# Recognizing a metallo-beta-lactamase domain with a minibinder

A surface of aliphatic and aromatic side chains bordered by charged loops poses two problems: a partner must shield the nonpolar groups from water and satisfy any polar groups it buries. Here that surface belongs to a metallo-beta-lactamase domain-containing protein from the Terrabacteria group, and the partner is a 74-residue minibinder.

Target sequence: MANELSGNVKPIAPGDRIEAAGIKIEAVPAYNTVESRLEAHPQRNRWVGYVLELGGRTYYHAGDTDHLPELERLRSEVAFVPIGGTFTMDADEAAGLVKKISPKVAVPMHYGFVVGSKTDAQRFKKAARPVEVAILTPTNAFKQ

Starting binder: GRSVRLDGEETLEFEEDARGRIVVKSSKERFVIVPPASSSAVRELKSPPSVGARRSEDPNEIEIFLLPPREVRQ

Modelled complex:
């Protein structure tokens, strides 16, 4: 895995714009501001979220971040945002961010855990209205 | 899989596969957003964060690698 990836990846920092395989990629800041989780993703580390142009559409992938004021000017058609709560935004905070971005669809992410809480995803969906939310975690009992 | 209609005609399908990849399917192309695999792959990455993209053997499929920074170890 690492050997296959090391030749195909580039370092990226907030504000960078690159193109790879015809995909335009822009890095935006990703860091925490809430005191209880500040050191999980401090601003000084210069970590990033990504704005990807895929097939003529824009996708925002937030990475691990709190709701930052500079993210409120982002416009994307799709937004993938964390809702885990311990080291990232919780469902209510993430809903606040996506309502500012106003994507056509928001997709909650469950980074750092094998199984995300279905309750958290539904809480995010309710709080993010009227933004459409696509919840990807399958319900095993009804997967057919 | 979750389908979302955009612009009246185009439908996007979103899936999360068994390996944690996010697959976005349109009528024309398939995009696979690939997180880092195991902890050993993450350990070998250096700060700062990284990104990459490549076409797979299927010319209608593009893999996008979003690689978070390596955790600081004690």

All structures and binding outcomes are predictions, untested by experiment. Each step alters the running best, and its changes carry forward only where stated. Changes arrive in groups, so individual causes remain inferences. Residues belong to the binder unless marked as the target's.

## The nonpolar strand surface

In step 1, F14W+I33M+A53L appears strongly detrimental to predicted binding. Originally, F14 nestles among target V78, F80, V105 and L136, I33 meets target F80, and A53 meets target A20. Added bulk may crowd these sites, but the variant cannot be placed reliably enough to tell.

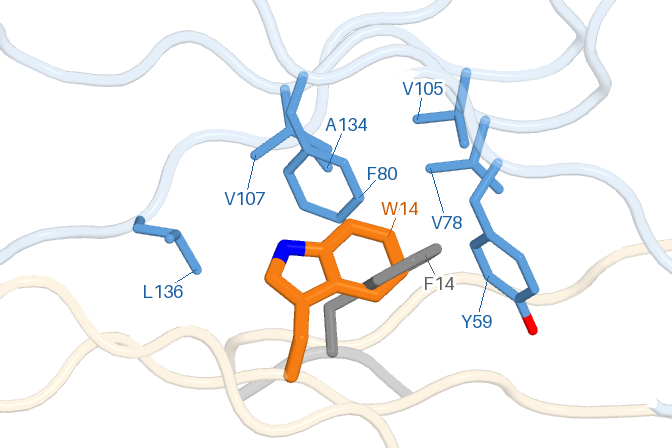
F14W near target V78, F80 and V105, with the old side chain gray, the new one orange and target residues blue. Only one of the repeated predictions is pictured each time, with dashes for its possible hydrogen bonds; the description keeps to bonds found in a majority of the models.

Step 2, L12M+S50K+F65I, weakens predicted binding relative to the running best. M12 reaches beyond target Y59 to target R57 and V78. K50 lies along target V9, K10 and P11 but lacks serine's backbone hydrogen bond to target Y50, while I65 trades target L5 for V9. Touching more residues evidently need not mean fitting better.

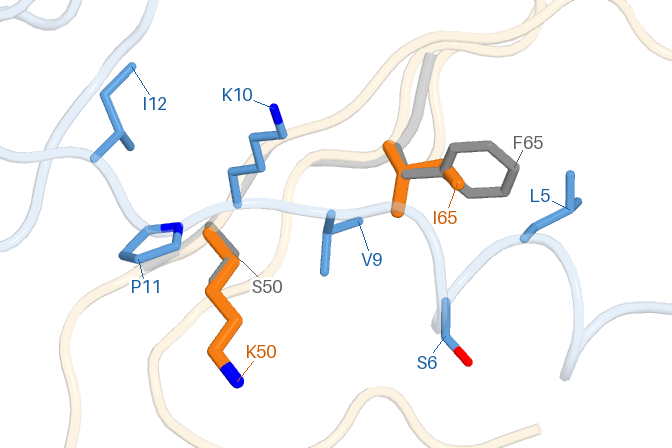
S50K+F65I beside target L5, V9, K10 and P11.

Introduced in step 3, F14W+I33F+P69T lowers the expected affinity. The binder shifts: W14 retains only target L136, F33 leaves target F80 for L54, and T69 loses proline's contact with target W47. The larger rings may fit poorly around target F80.

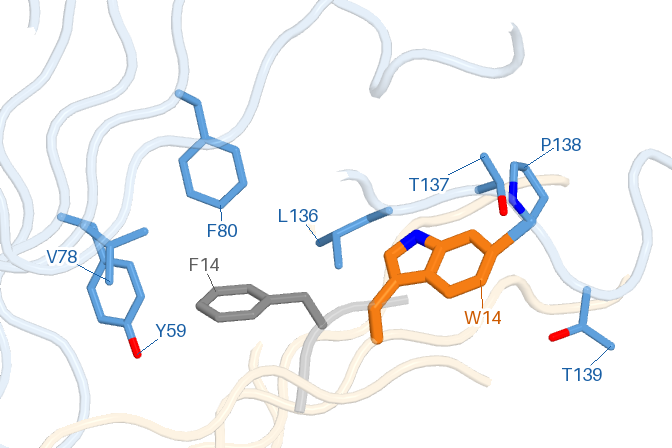
F14W with target V78, F80 and L136.

Bearing I33Q+F65T+L66F in step 4, the binder is predicted to bind less strongly. Q33 exchanges target F80 for a hydrogen bond to target H61, and T65 releases target L5. Although F66 adds target L52, the two polar replacements probably sacrifice useful nonpolar burial.

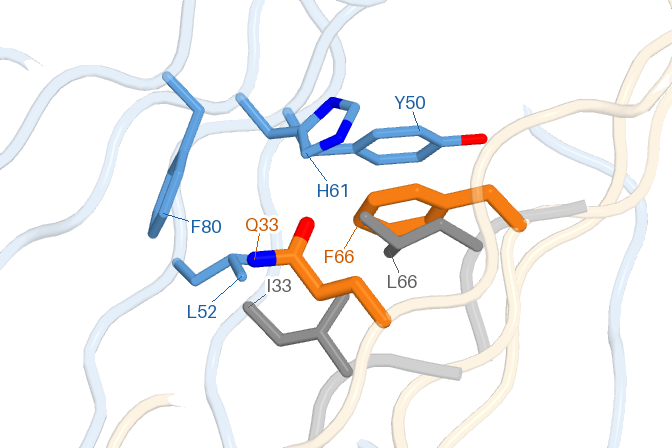
I33Q+L66F among target Y50, L52, H61 and F80.

## The charged rim and flanking strands

With E10Y+P48K+A53M in step 5, the modelled hold loosens. Y10 still leans on target R57 but cannot reproduce glutamate's salt bridge, a plausible cost. K48 keeps target P11, while M53 moves from target A20 to L5, I23 and I25.

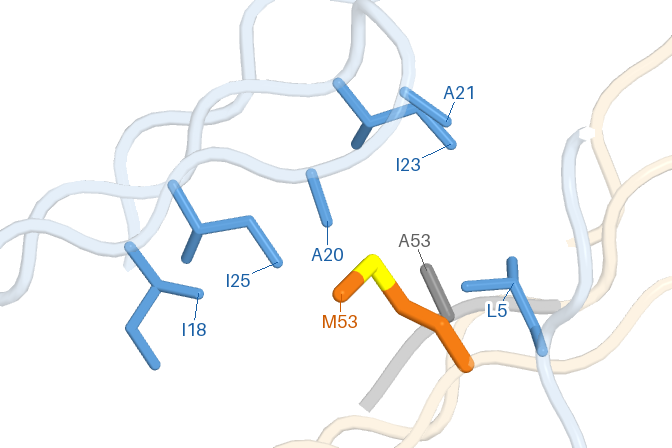
A53M near target L5, A20, I23 and I25.

Step 6, D7E+E16D+R55W, sends predicted binding sharply downward. D7 forms salt bridges with target R57 and K104, whereas E7, one methylene longer, holds neither. D16 keeps target L136, and W55 merely grazes target A21. The placement of a charge seems to matter alongside its sign.

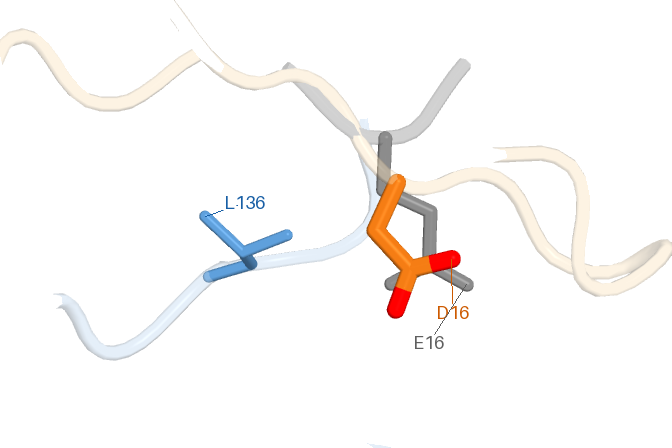
E16D beside target L136.

In step 7, E16W+F31I+P49M appears largely inconsequential for predicted binding. W16 preserves contact with target L136, and I31 with target L54. M49 retains the backbone hydrogen bond to target I12 and adds target W47. Gains and losses may cancel, since L12 and V24 both leave target Y59.

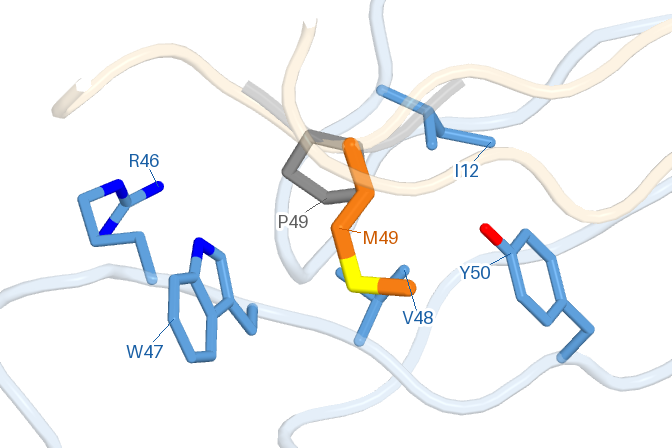
P49M near target I12, W47 and V48.

Introduced in step 8, L12Y+S50Y+A53L compromises the computed affinity. Y12 gains a hydrogen bond to target R57, Y50 covers target V9 through P11, and the L53 backbone bonds to target N8. These gains leave the decline unexplained, though V51 loses target I18 and I64 loses target L54.

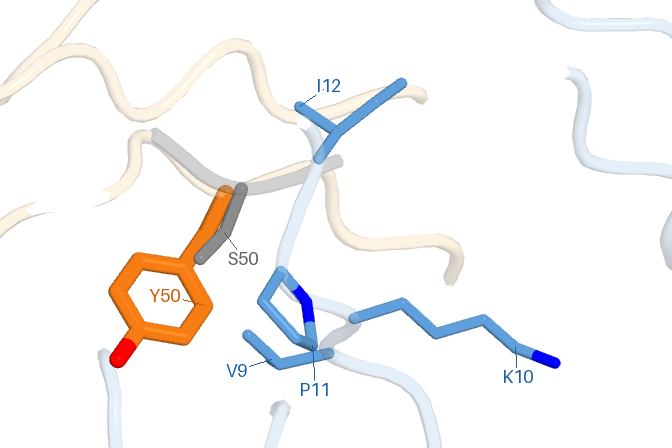
S50Y along target V9, K10 and P11.

## The outer strands and adjoining loops

Bearing V4H+R5E+P35R in step 9, the binder is expected to bind more strongly and becomes the running best. H4 leaves target V105 to hydrogen-bond with target E132, which E5 only brushes. Where proline had no lasting partner, R35 meets target G63 and Y111 and forms a salt bridge with target D64. This charge pairing plausibly contributes, as may a new backbone bond between F14 and target T137.

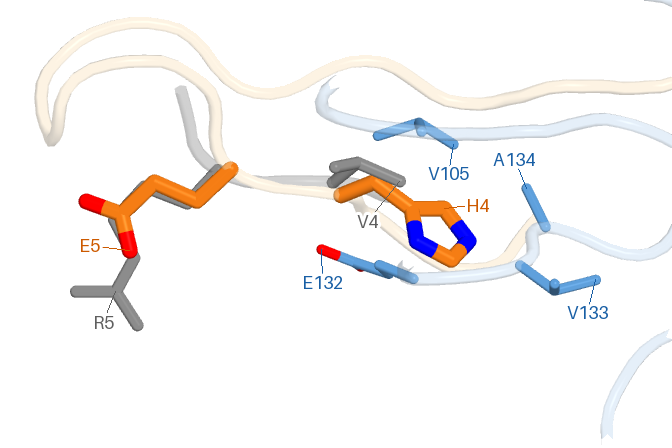
V4H+R5E near target V105, E132 and A134.

With L45E+L67Y+P69Y in step 10, the predicted hold is essentially unchanged. Y67 and Y69 keep their predecessors' partners, target V9 and W47, and E45 loses only a glancing contact with target N45. The added rings find nothing new to cover.

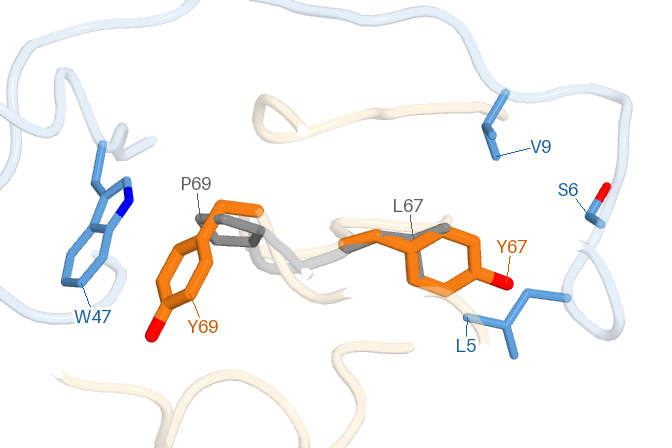
L67Y+P69Y beside target V9 and W47.

Step 11, E16M+S40P+S50R, moves predicted binding upward and is carried forward. M16 keeps target L136 and the backbone bonds to target T137 and T139, while removing a charge beside a nonpolar residue. P40 settles against target A40 and F87, and may stiffen its loop. The long R50 side chain extends serine's contact with target V9 to K10 and P11.

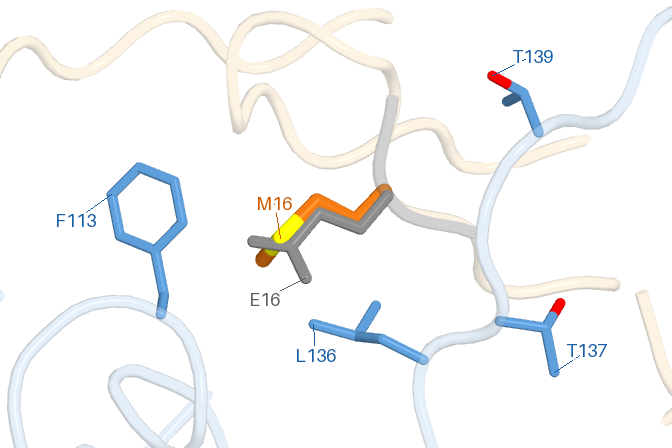
E16M alongside target L136, T137 and T139.

In step 12, M16P+P49F+R50N appears severely detrimental to modelled binding. Proline has no amide hydrogen to donate, and position 16 loses its backbone bonds to target T137 and T139. The binder shifts, and F49 drops the backbone bond to target I12. New bonds from N50 to target K10 and I12 apparently cannot compensate.

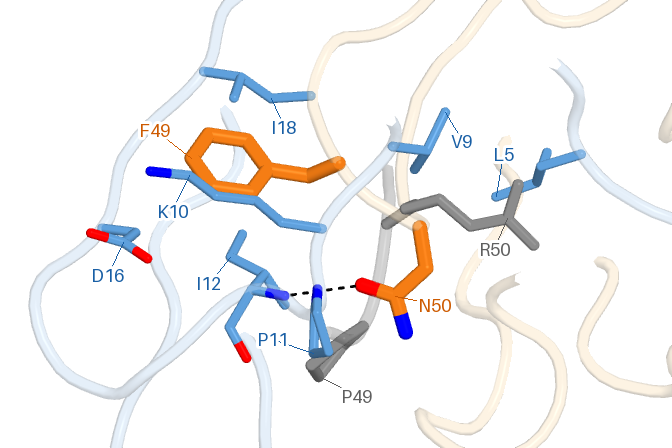
P49F+R50N near target K10, I12 and I18, with the old binder overlaid on the new pose.

Step 13, D7Q+R35N+F65W, weakens predicted binding relative to the running best. Neutral amides replace two charges, removing salt bridges to target R57, K104 and D64. Because W65 still meets target L5, lost charge pairing is the likelier cause.

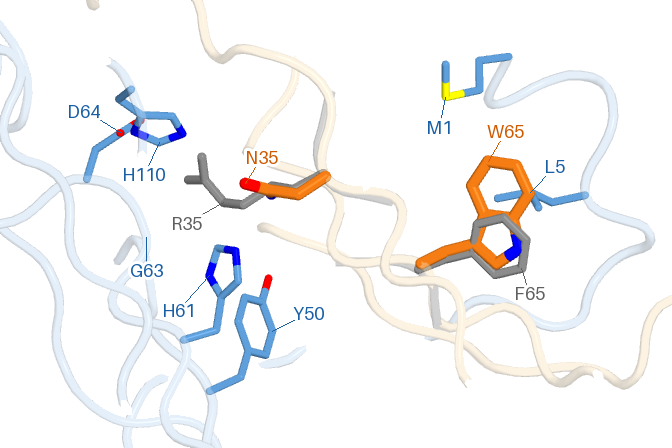
R35N+F65W with target L5, H61 and D64.

Introduced in step 14, M16P+R35V+V51A greatly reduces the expected affinity. P16 again forfeits backbone pairing, and V35 cannot form the salt bridge with target D64. A51 keeps its backbone bond to target K10 but no longer reaches target I18. All three losses may contribute.

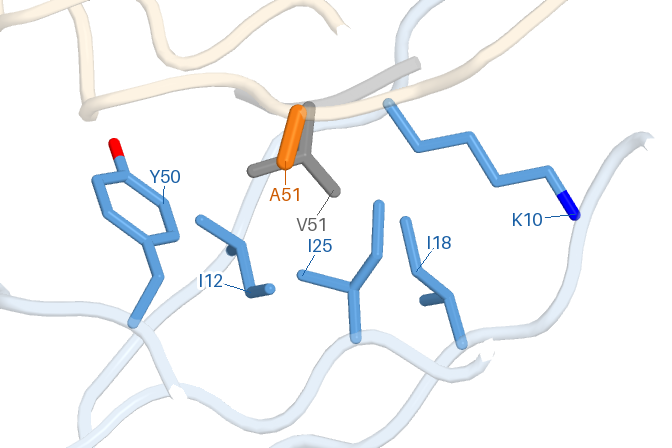
V51A among target I12, I18, I25 and Y50.

## The strand surface and its polar borders

Bearing H4V+S26Q+L45P in step 15, the binder is predicted to bind more strongly, and all three changes are kept. Restored V4 gives up the hydrogen bond to target E132 and regains target V105. Q26 spans a gap that serine did not, hydrogen-bonding to target Y59 and the backbone of target L54 and G55. P45 exchanges contact with target W47 for a backbone bond to target N45. Glutamine's reach offers an attractive explanation, though it is not tested alone.

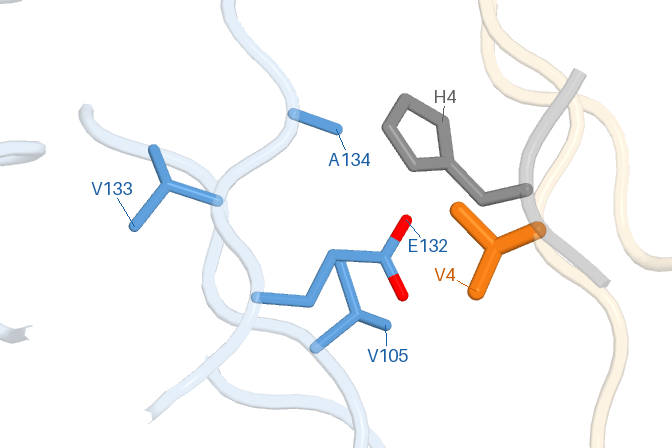
H4V beside target V105, E132 and A134.

With M16P+Q26S+P40S in step 16, the computed hold loosens drastically. P16 disengages from target L136 through T139, S26 loses glutamine's hydrogen bonds, and S40 leaves target A40, H41 and F87. Three separate attachments disappear together, which probably accounts for the size of the decline.

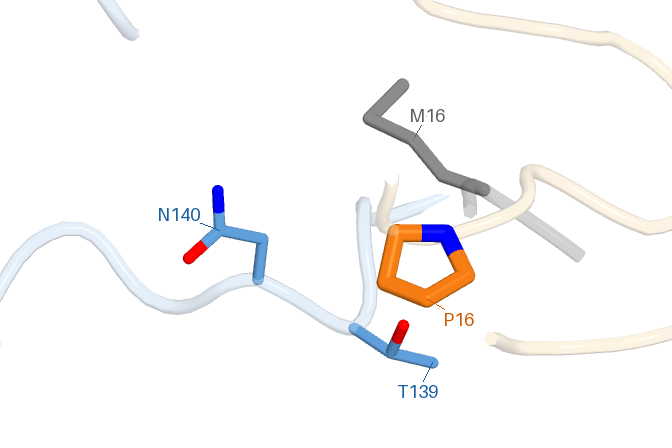
M16P near target T139 and N140, with the old binder overlaid on the new pose.

Step 17, L12Y+F14Y+S47P, drives predicted binding steeply downward. Y12 loses target Y59, while Y14 picks it up at the expense of target F80, V105 and V107. P47 loses serine's backbone bond to target W47. A hydroxyl at position 14 may be poorly accommodated in so nonpolar a site.

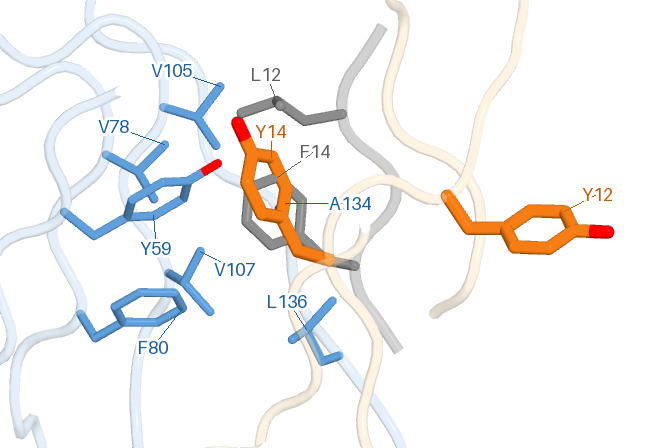
L12Y+F14Y among target Y59, F80, V105 and V107.

In step 18, D7Q+F31W+P49Y appears detrimental to predicted binding. Q7 again lacks the salt bridges to target R57 and K104. W31 trades target I23 for G55, perhaps disturbing Q26, which loses its bonds to target L54 and Y59. Y49 preserves the backbone bond to target I12 and adds target W47.

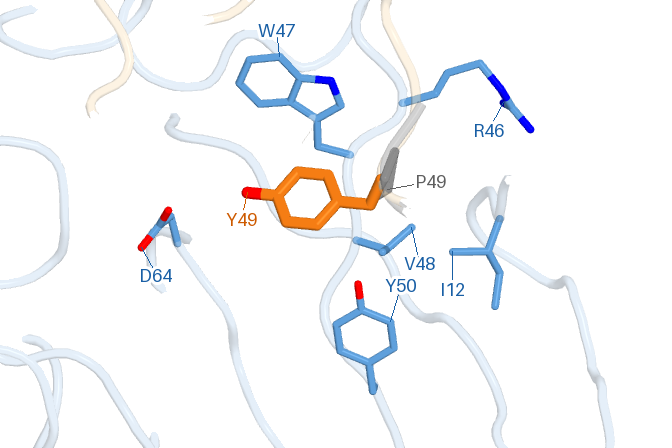
P49Y near target I12, W47 and V48.

Step 19, R2E+A18F+A53L, leaves predicted binding far weaker than that of the running best. E2 loses target A134, and L53 swaps target I23 for I25. Yet F18 gains target V114 and P138 and a backbone bond to target T139, so the contacts do not readily explain so large a fall.

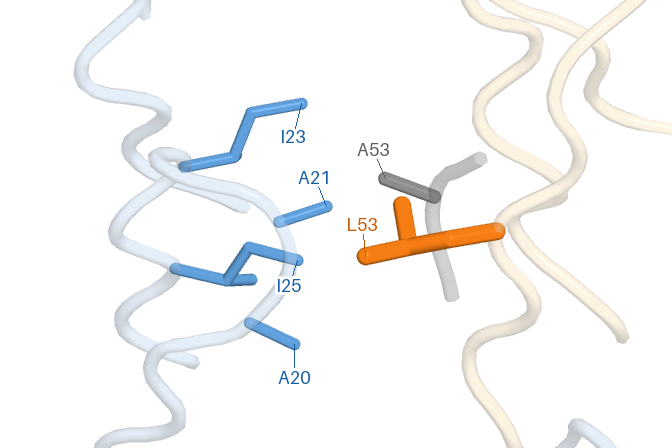
A53L among target A20, I23 and I25.

## The whole interface

The best design overall comes from step 15. It carries R5E+E16M+S26Q+P35R+S40P+L45P+S50R, has a confidently modelled interface, and is predicted to bind far better than the starting binder.

Final binder: GRSVELDGEETLEFEMDARGRIVVKQSKERFVIVRPASSPAVREPKSPPRVGARRSEDPNEIEIFLLPPREVRQ

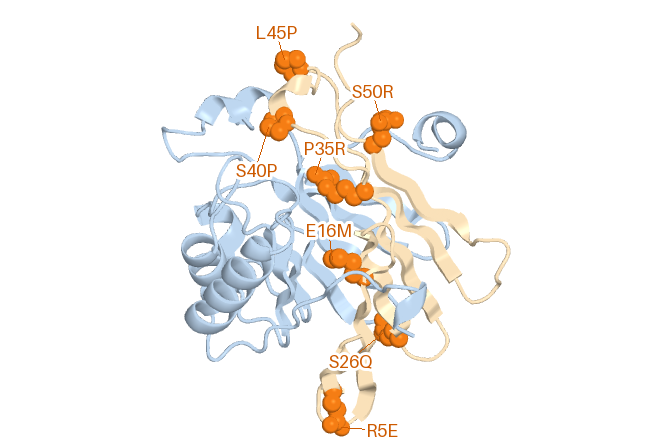
The final complex, with the target pale blue, the binder pale orange and side chains that differ from the start as orange spheres.

The predictions favor closely fitted nonpolar side chains over the target's strands. F14 occupies the patch formed by target V78, F80, V105, V107 and L136, with I22 and I33 also against target F80. L12 covers target Y59, and V51 meets target I12, I18 and Y50.

Around this core, they favor polar groups of suitable charge and length: D7 and E10 opposite the target's basic rim, R35 opposite target D64, and Q26 reaching target L54, G55 and Y59. Position 16 is best served by a residue, such as methionine, that can pair its backbone with target T139. Prolines at loop positions 40 and 45, and arginine at 50, accompany predicted gains.

With the caution that no change is tested alone, the predictions argue against proline at 16, tryptophan or tyrosine at 14, bulky replacements for A53, aromatic rings at 49, and any loss of the salt bridges at 7, 10 and 35.